# Reading a Binder Interface: VOC Domain-Containing Protein

The target is a VOC domain-containing protein, possibly one domain of a longer chain.

Target sequence: MERFIGQISILVKDYDQALDFYIKVLGFELVEDTILSPDKRWVVIRPSHTKGQGCHLLLAKASNPTQEMFVGNQTGGRVFLFLYTNDFNRDYDLLIKNGVEIVRAPSDQSHGKVLVFRDLYGNLWDLIEPK

Starting binder sequence: GIKLPDLERKLRPLDGKKYRMDFYDKDKKDEDGNLIELDYVEVEADDVIEARKKADAEIEERLQ

Computed backbone of the complex, before any changes:
């Protein structure tokens, strides 16, 4: 049996605002942006252009008060996602250049280089270059 | 006639600053229940927002 998680949802306030951050600020790529109807949209991004690898991210606009409460708070203040990179310094420099909040400064751990940054809504991300 | 809001419109990036938008009539489906593609447009743009505007404008022109 072969199984994998292909996609994780991220709650957002506005599709274009989120696209601007994840693509322009974090350097993610658009996979698809489909208008299904005037009030339904399917927006998928990924961290890199590497074909067939990694999990996609579905942007999901919060549409009721319950969902709105979880925007930026999907894991209750714990790290939400772990972004693995092949070049920590390149990605750290990108975060600094674009003014992204660094919550825990870069450090060398036994398992690799790590930092924690905060996205536009407040979700916490680990940036990790594994050894 | 068919107007822009009546279409399902799928925007995807291509190489460079190019984008492809496929568009579908929501009421036309094949034997498997999949929407049948009417046509597509390709545009050059600096970002997704511009690409969507350019593609929508071209589609509207074709529907007239």
């Amino acid at each position: 049996m072969e199984r994998f998680i292909g996609q994780i949802s991220i709650l957002v306030k506005d599709y274009d605002q989120a696209l601007d951050f994840y693509i322009k600020v974090l350097g993610f790529e658009l996979v698809e942006d489909t208008i299904l109807s005037p009030d339904k949209r399917w927006v998928v991004i990924r961290p890199s252009h590497t074909k067939g690898q990694g999990c996609h991210l579905l942007l999901a606009k919060a549409s009721n008060p319950t969902q709105e409460m979880f925007v930026g708070n999907q894991t209750g203040g714990r790290v939400f996602l772990f972004l693995y990179t092949n070049d920590f310094n390149r990605d750290y420099d990108l975060l600094i250049k674009n003014g992204v909040e660094i919550v825990r400064a870069p450090s060398d751990q036994s398992h690799g280089k790590v930092l924690v940054f905060r996205d536009l809504y407040g979700n916490l991300w680990d940036l990790i270059e594994p050894k | 006639g068919i107007k822009l809001p009546d279409l399902e419109r799928k925007l995807r990036p291509l190489d460079g600053k190019k984008y492809r938008m496929d568009f579908y009539d929501k009421d036309k489906k094949d034997e498997d229940g999949n929407l049948i593609e009417l046509d597509y447009v390709e545009v050059e743009a600096d970002d997704v927002i511009e690409a969507r505007k350019k593609a929508d404008a071209e589609i509207e022109e074709r529907l007239q």

Every structure and every binding effect described here is computed rather than measured, so even the plausible ones remain predictions.

## 1. Pro5→Ile + Arg12→Glu + Arg52→Lys

What happens when the binder changes at Pro5 in a loop, Arg12 in its first strand and Arg52 in its first helix, all at once?

Predicted binding is much weaker, and the starting design remains the best design so far. Before the change, Arg52 forms a salt bridge with the target's Asp33, although the target's Arg41, a like charge, is close by. Pro5 and Arg12 only graze the target's Pro38 and Val31. The mutant has no reliable modelled placement, so its new contacts can't be read. One possible factor is Glu12, which puts a negative charge near an acidic stretch of the target, but the three substitutions can't be separated.

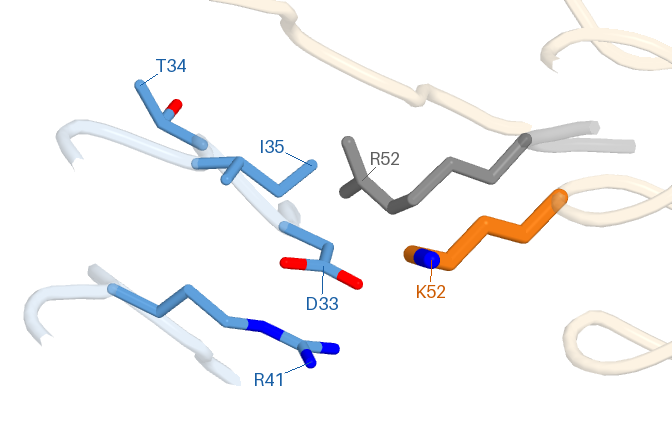
Close-up of Arg52→Lys, with the old side chain in gray, the new one in orange and the target's Asp33, Thr34, Ile35 and Arg41 in blue. Only one of the repeated predictions is pictured each time, with dashes for its possible hydrogen bonds; the text counts only contacts that most of the models share.

## 2. Arg9→Leu + Arg12→Gln + Asp47→Thr

How does the binder fare with two strand 1 arginines made neutral and the loop residue Asp47 turned into threonine?

Computed binding goes down a long way, so nothing is carried forward. In the best design so far, Arg9 lies against the target's Ile35 and its backbone hydrogen-bonds with that residue's backbone. Asp47 makes a salt bridge with the target's Lys24. Neither Thr47 nor Leu9 carries a charge, so the Lys24 salt bridge can't survive, which may contribute. The model gives no dependable view of what replaces these contacts.

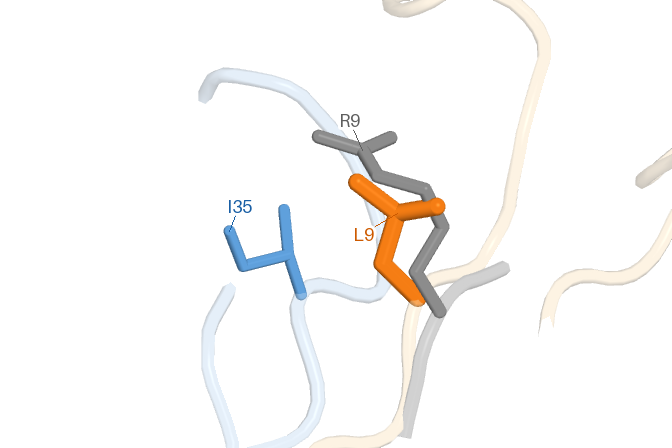
Close-up of Arg9→Leu beside the target's Ile35.

## 3. Glu8→Trp + Leu11→Phe + Arg52→His

Can larger aromatic side chains at strand 1 positions 8 and 11, with histidine at helix position 52, improve the fit?

They come out much weaker in predicted binding, and the best design so far stands. Glu8 originally rests on the target's Thr34 and Leu36. Leu11 covers Asp33 and pairs with it backbone to backbone, while Arg52 bridges that same Asp33. The mutant's pose is too uncertain to show which contacts persist. Perhaps the added bulk of Trp and Phe is hard to fit, but the loss belongs to the trio.

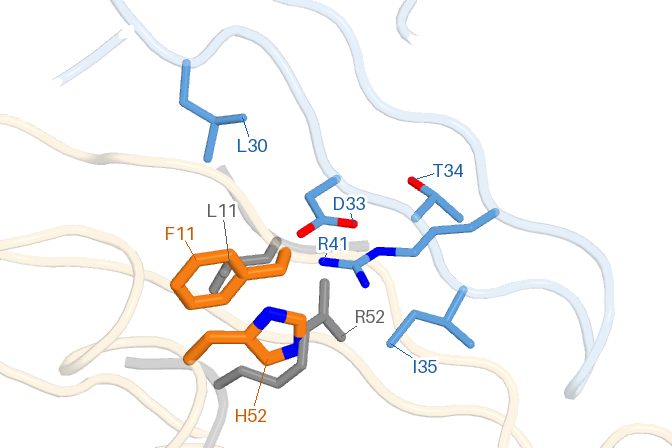
Close-up of Leu11→Phe and Arg52→His near the target's Leu30, Asp33, Thr34, Ile35 and Arg41.

## 4. Arg12→Ala + Ile49→Leu + Arg52→Val

What if Arg12 in strand 1 shrinks to alanine while helix residues Ile49 and Arg52 become leucine and valine?

A large drop in predicted binding follows, leaving the best design so far unchanged. Ile49 had been resting on the target's Asp16, Arg12 had been near Val31, and Arg52 had been paired with Asp33. Valine is uncharged and can't replace that last salt bridge, a likely part of the loss. No trustworthy pose shows where Leu49 or Ala12 ends up.

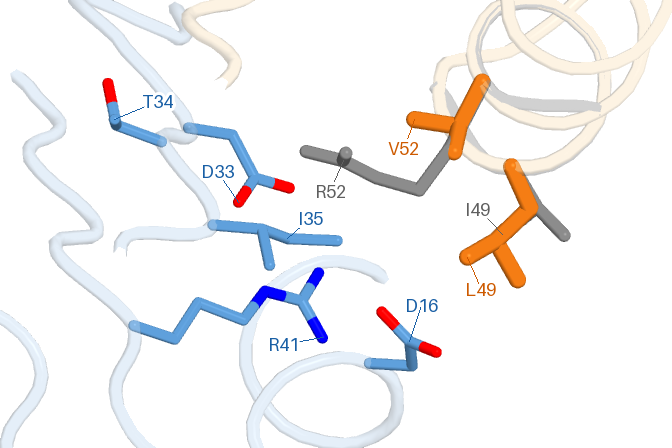
Close-up of Arg52→Val and Ile49→Leu, the mutant laid onto the earlier design's pose, with the target's Asp16, Asp33, Thr34, Ile35 and Arg41.

## 5. Leu7→Ala + Lys10→His + Arg52→Gly

Do smaller or less charged residues at Leu7 and Lys10 in strand 1, and at Arg52 in the helix, serve the interface?

Again the computed binding is much weaker, and none of the three is kept. Lys10 packs against the target's Glu32 and Thr34 and forms a salt bridge with Glu32; Leu7 has slight contact with Ile35. Glycine has no side chain with which to replace Arg52's bridge to Asp33, which probably hurts. With the mutant's placement unresolved, the shares of Ala7 and His10 stay unknown.

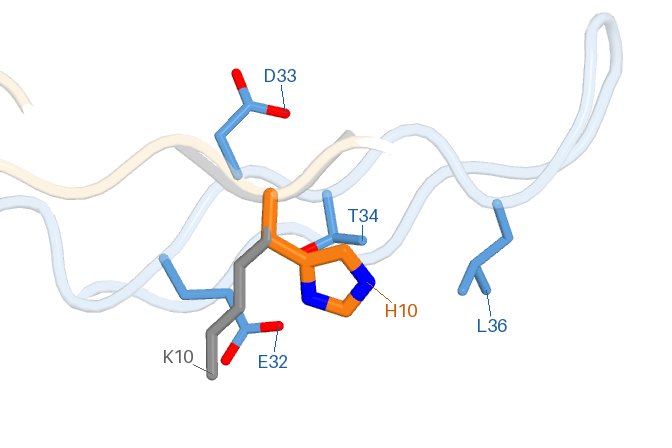
Close-up of Lys10→His, the mutant laid onto the earlier design's pose, with the target's Glu32, Asp33, Thr34 and Leu36.

## 6. Arg9→Gln

What does strand 1 lose or gain when Arg9 alone becomes the shorter, neutral glutamine?

Predicted binding is weaker, and Arg9 stays. Here the effect belongs to a single substitution. Arg9 packs on the target's Ile35 and shares a backbone-to-backbone hydrogen bond with it. The smaller Gln may cover Ile35 less well, but the mutant's pose is too unsure to confirm this.

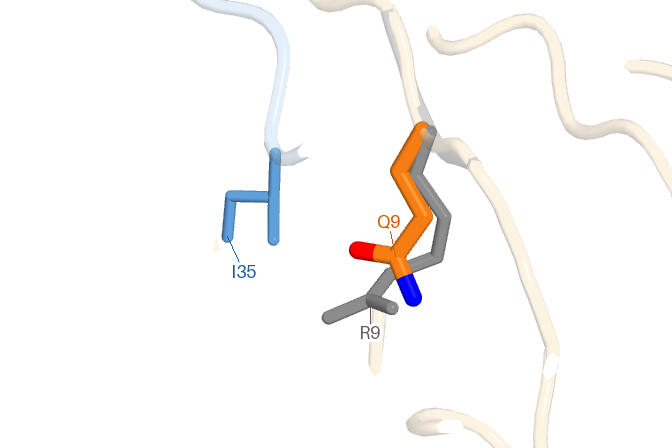
Close-up of Arg9→Gln beside the target's Ile35.

## 7. Glu8→Ala + Arg12→Glu + Arg52→Lys

How do a trimmed Glu8, a charge-reversed Arg12 and a lysine in place of Arg52 behave together?

Computed binding goes down, so the best design so far is still the starting one. This time the contacts are visible. Ala8 keeps Leu36 of the target but loses Thr34. Lys52 trades the salt bridge with Asp33 for one with Asp16, and Leu11 shifts from Asp33 to Leu30. Glu12 now sits near the target's Glu32, and repulsion between these like charges may be part of the cost.

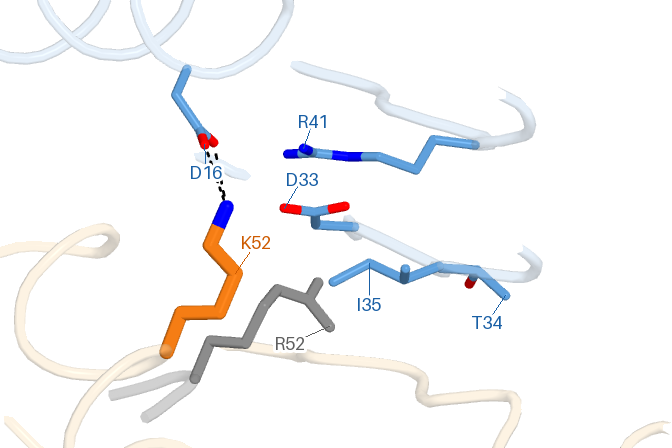
Close-up of Arg52→Lys near the target's Asp16, Asp33, Thr34, Ile35 and Arg41.

## 8. Asp47→Ser

What becomes of the binder when the loop residue Asp47 gives up its charge for a small, polar serine?

Predicted binding is stronger, and this mutant becomes the best design so far, carrying Ser47 forward. Asp47 had both packed on the target's Lys24 and formed a salt bridge with it; Ser47 has only marginal contact there. The contacts lost don't explain the gain. They do suggest that this salt bridge isn't essential.

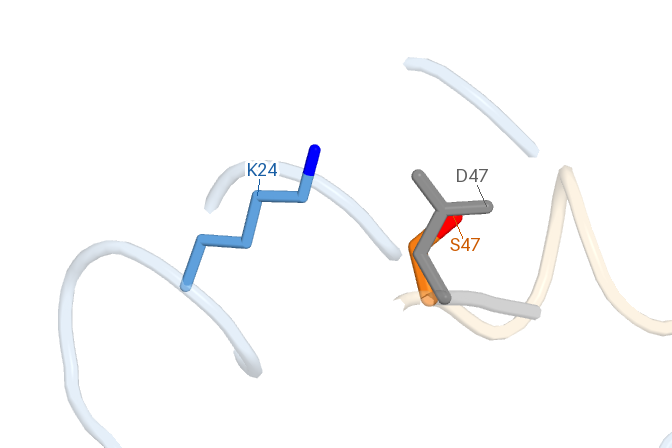
Close-up of Asp47→Ser beside the target's Lys24.

## 9. Arg9→Gln

With Ser47 now in place, how does the binder respond to glutamine at strand 1 position 9?

The fall in computed binding is large, and Arg9 is retained. Gln9 keeps the backbone hydrogen bond with the target's Ile35 but no longer packs on it. Nearby, the binder's Lys10 also loses its salt bridge with Glu32. Gln's shorter side chain probably offers less surface to Ile35, so backbone pairing alone seems insufficient.

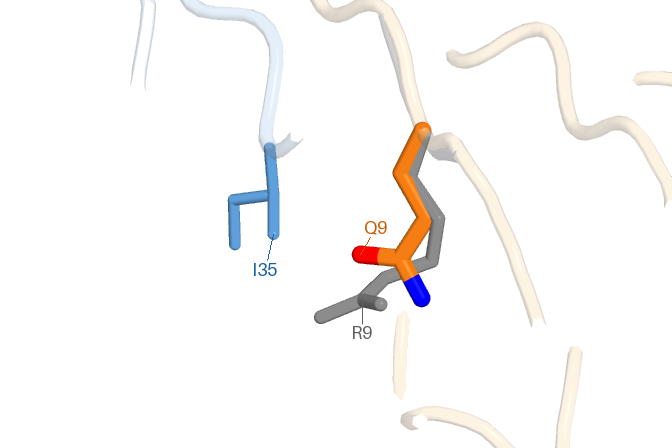
Close-up of Arg9→Gln beside the target's Ile35, in the design carrying Ser47.

## 10. Glu8→Arg + Arg9→Tyr + Arg52→Ser

Would a positive charge at position 8, an aromatic ring at 9 and a small polar residue at 52 suit this surface?

Much weaker binding is predicted, and the best design so far keeps all three original residues. Glu8 touches the target's Thr34 and Leu36, Arg9 covers Ile35, and Arg52 now bridges both Asp16 and Asp33. Uncharged serine can't form those bridges, a plausible contributor. The mutant's own contacts can't be judged from its poorly defined pose.

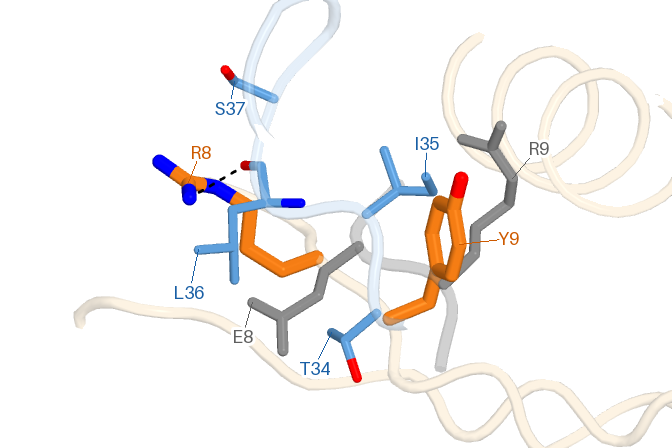
Close-up of Glu8→Arg and Arg9→Tyr near the target's Thr34, Ile35, Leu36 and Ser37.

## 11. Glu8→Gln + Ser47→Gly + Arg52→Gln

What follows from neutral glutamines at positions 8 and 52, plus a bare glycine in the loop at 47?

Binding is computed to be much weaker, so Ser47 and its partners remain. Gln8 still packs on the target's Thr34 and Leu36, while Gly47 loses even the faint contact with Lys24. Gln52 makes a hydrogen bond to Asp33 in place of Arg52's salt bridges with Asp16 and Asp33. Losing that charge pairing likely matters. Leu11 also leaves Asp33, while the binder's Lys26 gains a hydrogen bond to the backbone of Leu36, evidently not enough to compensate.

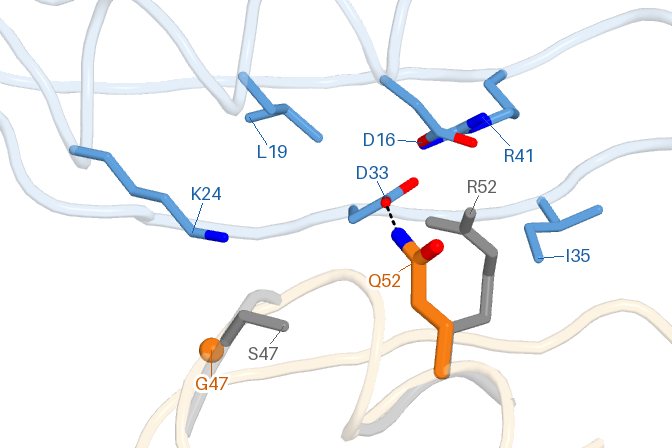
Close-up of Arg52→Gln and Ser47→Gly near the target's Asp16, Leu19, Lys24, Asp33, Ile35 and Arg41.

## 12. Arg12→Ile + Met21→Ala + Asp39→Gly

What do isoleucine at strand 1 position 12, alanine at 21 in strand 2 and glycine at 39 in strand 3 do together?

Together they give stronger predicted binding, and all three join Ser47 in the new best design so far. Ile12 packs on the target's Glu32, where Arg12 had only brushed Val31. Positions 21 and 39 have no steady target contact before or after. Lys10 loses its salt bridge with Glu32 yet still packs there. These contacts don't clearly account for the gain, nor do they show which substitution brings it.

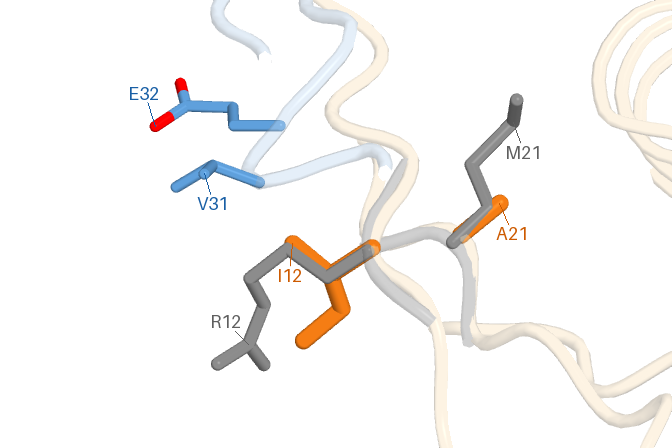
Close-up of Arg12→Ile and Met21→Ala near the target's Val31 and Glu32.

## 13. Glu8→Leu + Lys10→Leu + Leu11→Lys

How does strand 1 cope with leucine at 8 and 10 and lysine at 11?

Computed binding goes down sharply, and the strand stays as it was. Lys10 had packed on the target's Glu32 and Thr34, Glu8 on Thr34 and Leu36, and Leu11 on Asp33. Replacing Lys10 with Leu removes a positive charge beside acidic Glu32, which may be unfavorable. No clear pose emerges to separate the three effects.

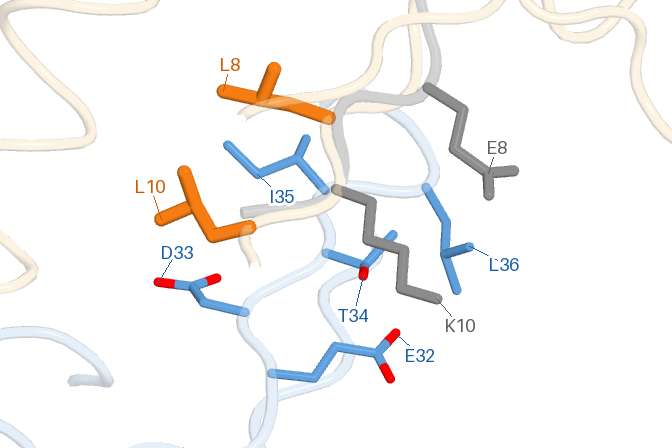
Close-up of Lys10→Leu and Glu8→Leu, the mutant laid onto the earlier design's pose, with the target's Glu32, Asp33, Thr34, Ile35 and Leu36.

## 14. Glu8→Leu + Arg9→Met + Arg52→Val

Can hydrophobic residues stand in at positions 8, 9 and 52?

No: predicted binding is much weaker, and none is adopted. Arg52 by now does several jobs, forming a salt bridge with the target's Asp33, hydrogen-bonding to its backbone and packing on Ile35. Valine lacks the charge for the first of these, a probable weakness. How Leu8 and Met9 sit against Thr34, Ile35 and Leu36 is left unsettled by the model.

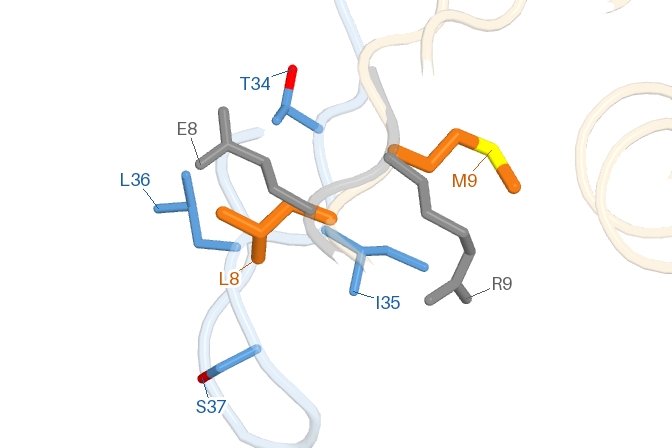
Close-up of Glu8→Leu and Arg9→Met, the mutant laid onto the earlier design's pose, with the target's Thr34, Ile35, Leu36 and Ser37.

## 15. Lys10→Glu + Ile49→Ser + Arg52→Ser

What if Lys10 reverses its charge while helix residues Ile49 and Arg52 both become serine?

The mutant is much weaker in computed binding, and the best design so far is unaltered. Lys10 lies on the target's Glu32 and Thr34, Ile49 on Asp16, and Arg52 against Asp33 and Ile35. A glutamate at 10 would place like charges near each other, an expected penalty. The modelled placement is too vague to test that, or to divide the blame.

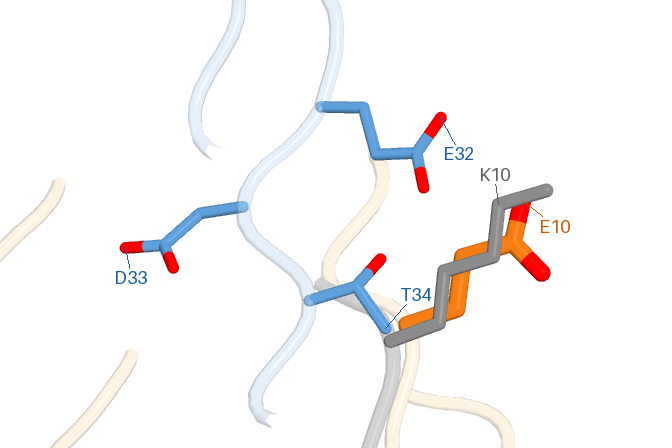
Close-up of Lys10→Glu, the mutant laid onto the earlier design's pose, with the target's Glu32, Asp33 and Thr34.

## 16. Leu7→Gln + Pro13→Leu + Ile49→Leu

How does the interface adjust to glutamine at 7, leucine at 13 and leucine at 49?

It adjusts visibly, but with much weaker predicted binding, and the substitutions are dropped. Leu13 packs on the target's Glu29 instead of Leu30, where Pro13 had been. Leu49 still touches Asp16, Gln7 has only faint contact with Ile35, and Arg9 no longer packs there. New contacts from Leu4 to Pro38 and Val48 to Leu19 don't make up for this. Placing a greasy Leu13 against charged Glu29 may be a poor exchange.

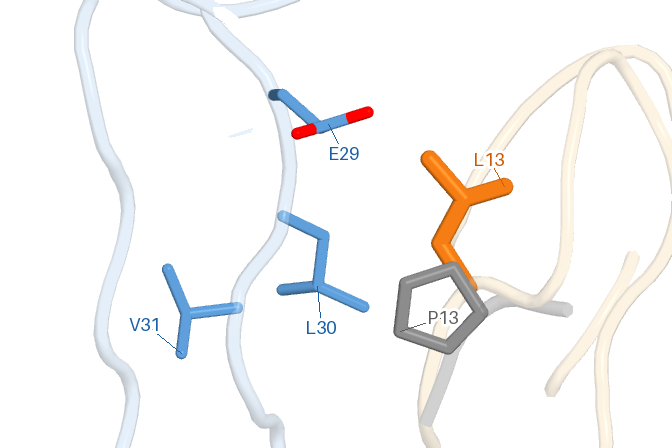
Close-up of Pro13→Leu near the target's Glu29, Leu30 and Val31.

## 17. Glu8→Tyr + Leu14→Ile + Ile49→Val

What do tyrosine at 8, isoleucine at 14 and a slightly smaller valine at 49 bring?

They bring stronger computed binding, and all three enter the best design so far. Tyr8 packs on the target's Thr34 and Leu36, just as Glu8 did, and Val49 stays on Asp16. Residue 14 has no steady target contact either way. Tyrosine's aromatic ring may suit Leu36 better than a charged glutamate, though the three substitutions aren't isolated.

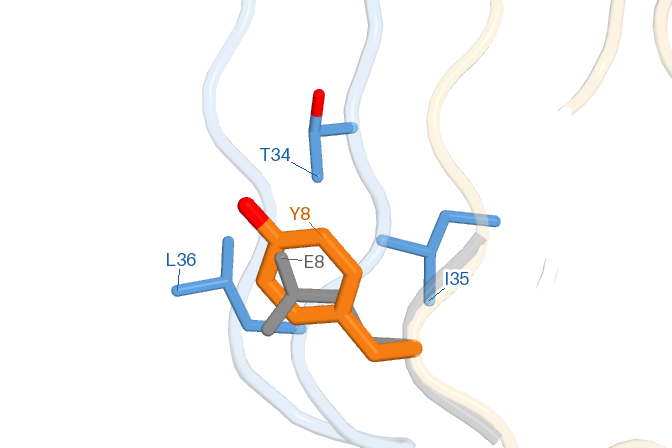
Close-up of Glu8→Tyr near the target's Thr34, Ile35 and Leu36.

## 18. Arg9→Gln + Leu11→Met + Ile12→Pro

Does strand 1 tolerate glutamine at 9, methionine at 11 and proline at 12?

Predicted binding falls steeply, and the strand keeps Arg9, Leu11 and Ile12. Arg9 and Leu11 pair through their backbones with the target's Ile35 and Asp33, while Ile12 packs on Glu32. Proline generally disrupts strands, so it may disturb this pairing. The mutant lacks a pose firm enough to check.

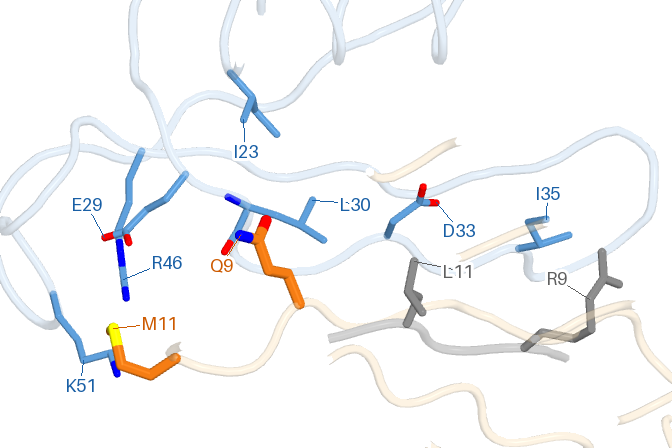
Close-up of Leu11→Met and Arg9→Gln, the mutant laid onto the earlier design's pose, with the target's Ile23, Glu29, Leu30, Asp33, Ile35, Arg46 and Lys51.

## 19. Leu7→Phe + Leu11→Glu + Arg52→Glu

How does the target receive a bulkier residue at 7 and negative charges at 11 and 52?

Poorly, with much weaker binding computed; the best design so far holds. Leu11 and Arg52 both meet the target's Asp33, and Leu7 lightly touches Ile35 and Leu36. Two glutamates facing that aspartate would probably repel it. Their separate effects, and that of Phe7, can't be resolved without a clearer pose.

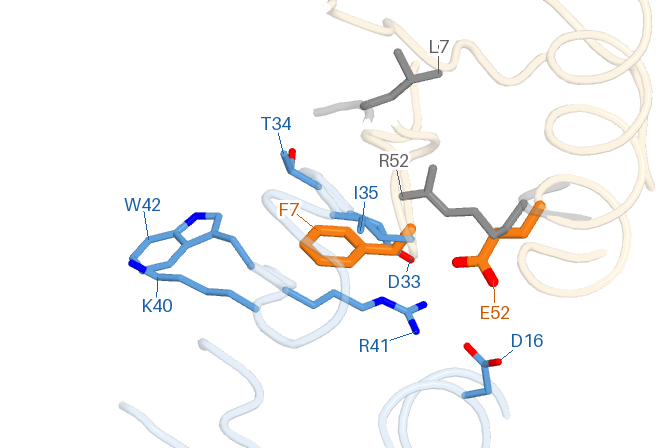
Close-up of Arg52→Glu and Leu7→Phe, the mutant laid onto the earlier design's pose, with the target's Asp16, Asp33, Thr34, Ile35, Lys40, Arg41 and Trp42.

## The best design overall

The best design overall is the mutant that introduced Tyr8, Ile14 and Val49, on top of Ser47, Ile12, Ala21 and Gly39. Its predicted binding is much stronger than the starting design's, with a confidently modelled interface.

Final binder sequence: GIKLPDLYRKLIPIDGKKYRADFYDKDKKDEDGNLIELGYVEVEADSVVEARKKADAEIEERLQ

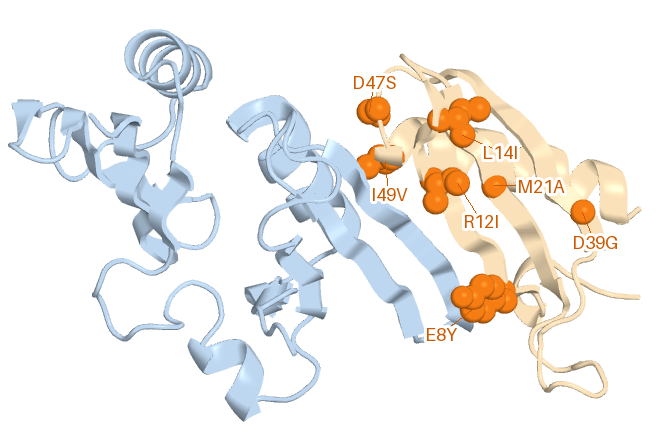
The whole final complex, with the target in pale blue, the binder in pale orange and the side chains that differ from the start as orange spheres.

## What this target wants from a binder

The predictions favor a binder strand lying along the target's Leu30–Leu36 stretch, supported by a helix. Arg9 is the best-tested position: glutamine alone weakens predicted binding in two backgrounds, so a long arginine that covers Ile35 is favored. At 52, the predictions favor arginine facing Asp33. Every replacement tried there, including lysine, appears in a weaker mutant, though always with other substitutions.

With the same caution, they favor a positive lysine at 10 beside Glu32, leucine at 11 against Asp33 and proline at 13 on Leu30. Tyrosine at 8, isoleucine at 12 and valine at 49 each arrive in stronger groups, so their individual worth is unproven. Val48, never varied, packs on Ile23 and Leu30 in the final model. At 47, small, polar serine is favored over aspartate, a result that stands on its own; threonine and glycine appear only in weaker groups.

What the predictions advise against is added negative charge facing Glu32 and Asp33, loss of arginine at 9 or 52, and proline within the pairing strand, this last on the evidence of one combined mutant.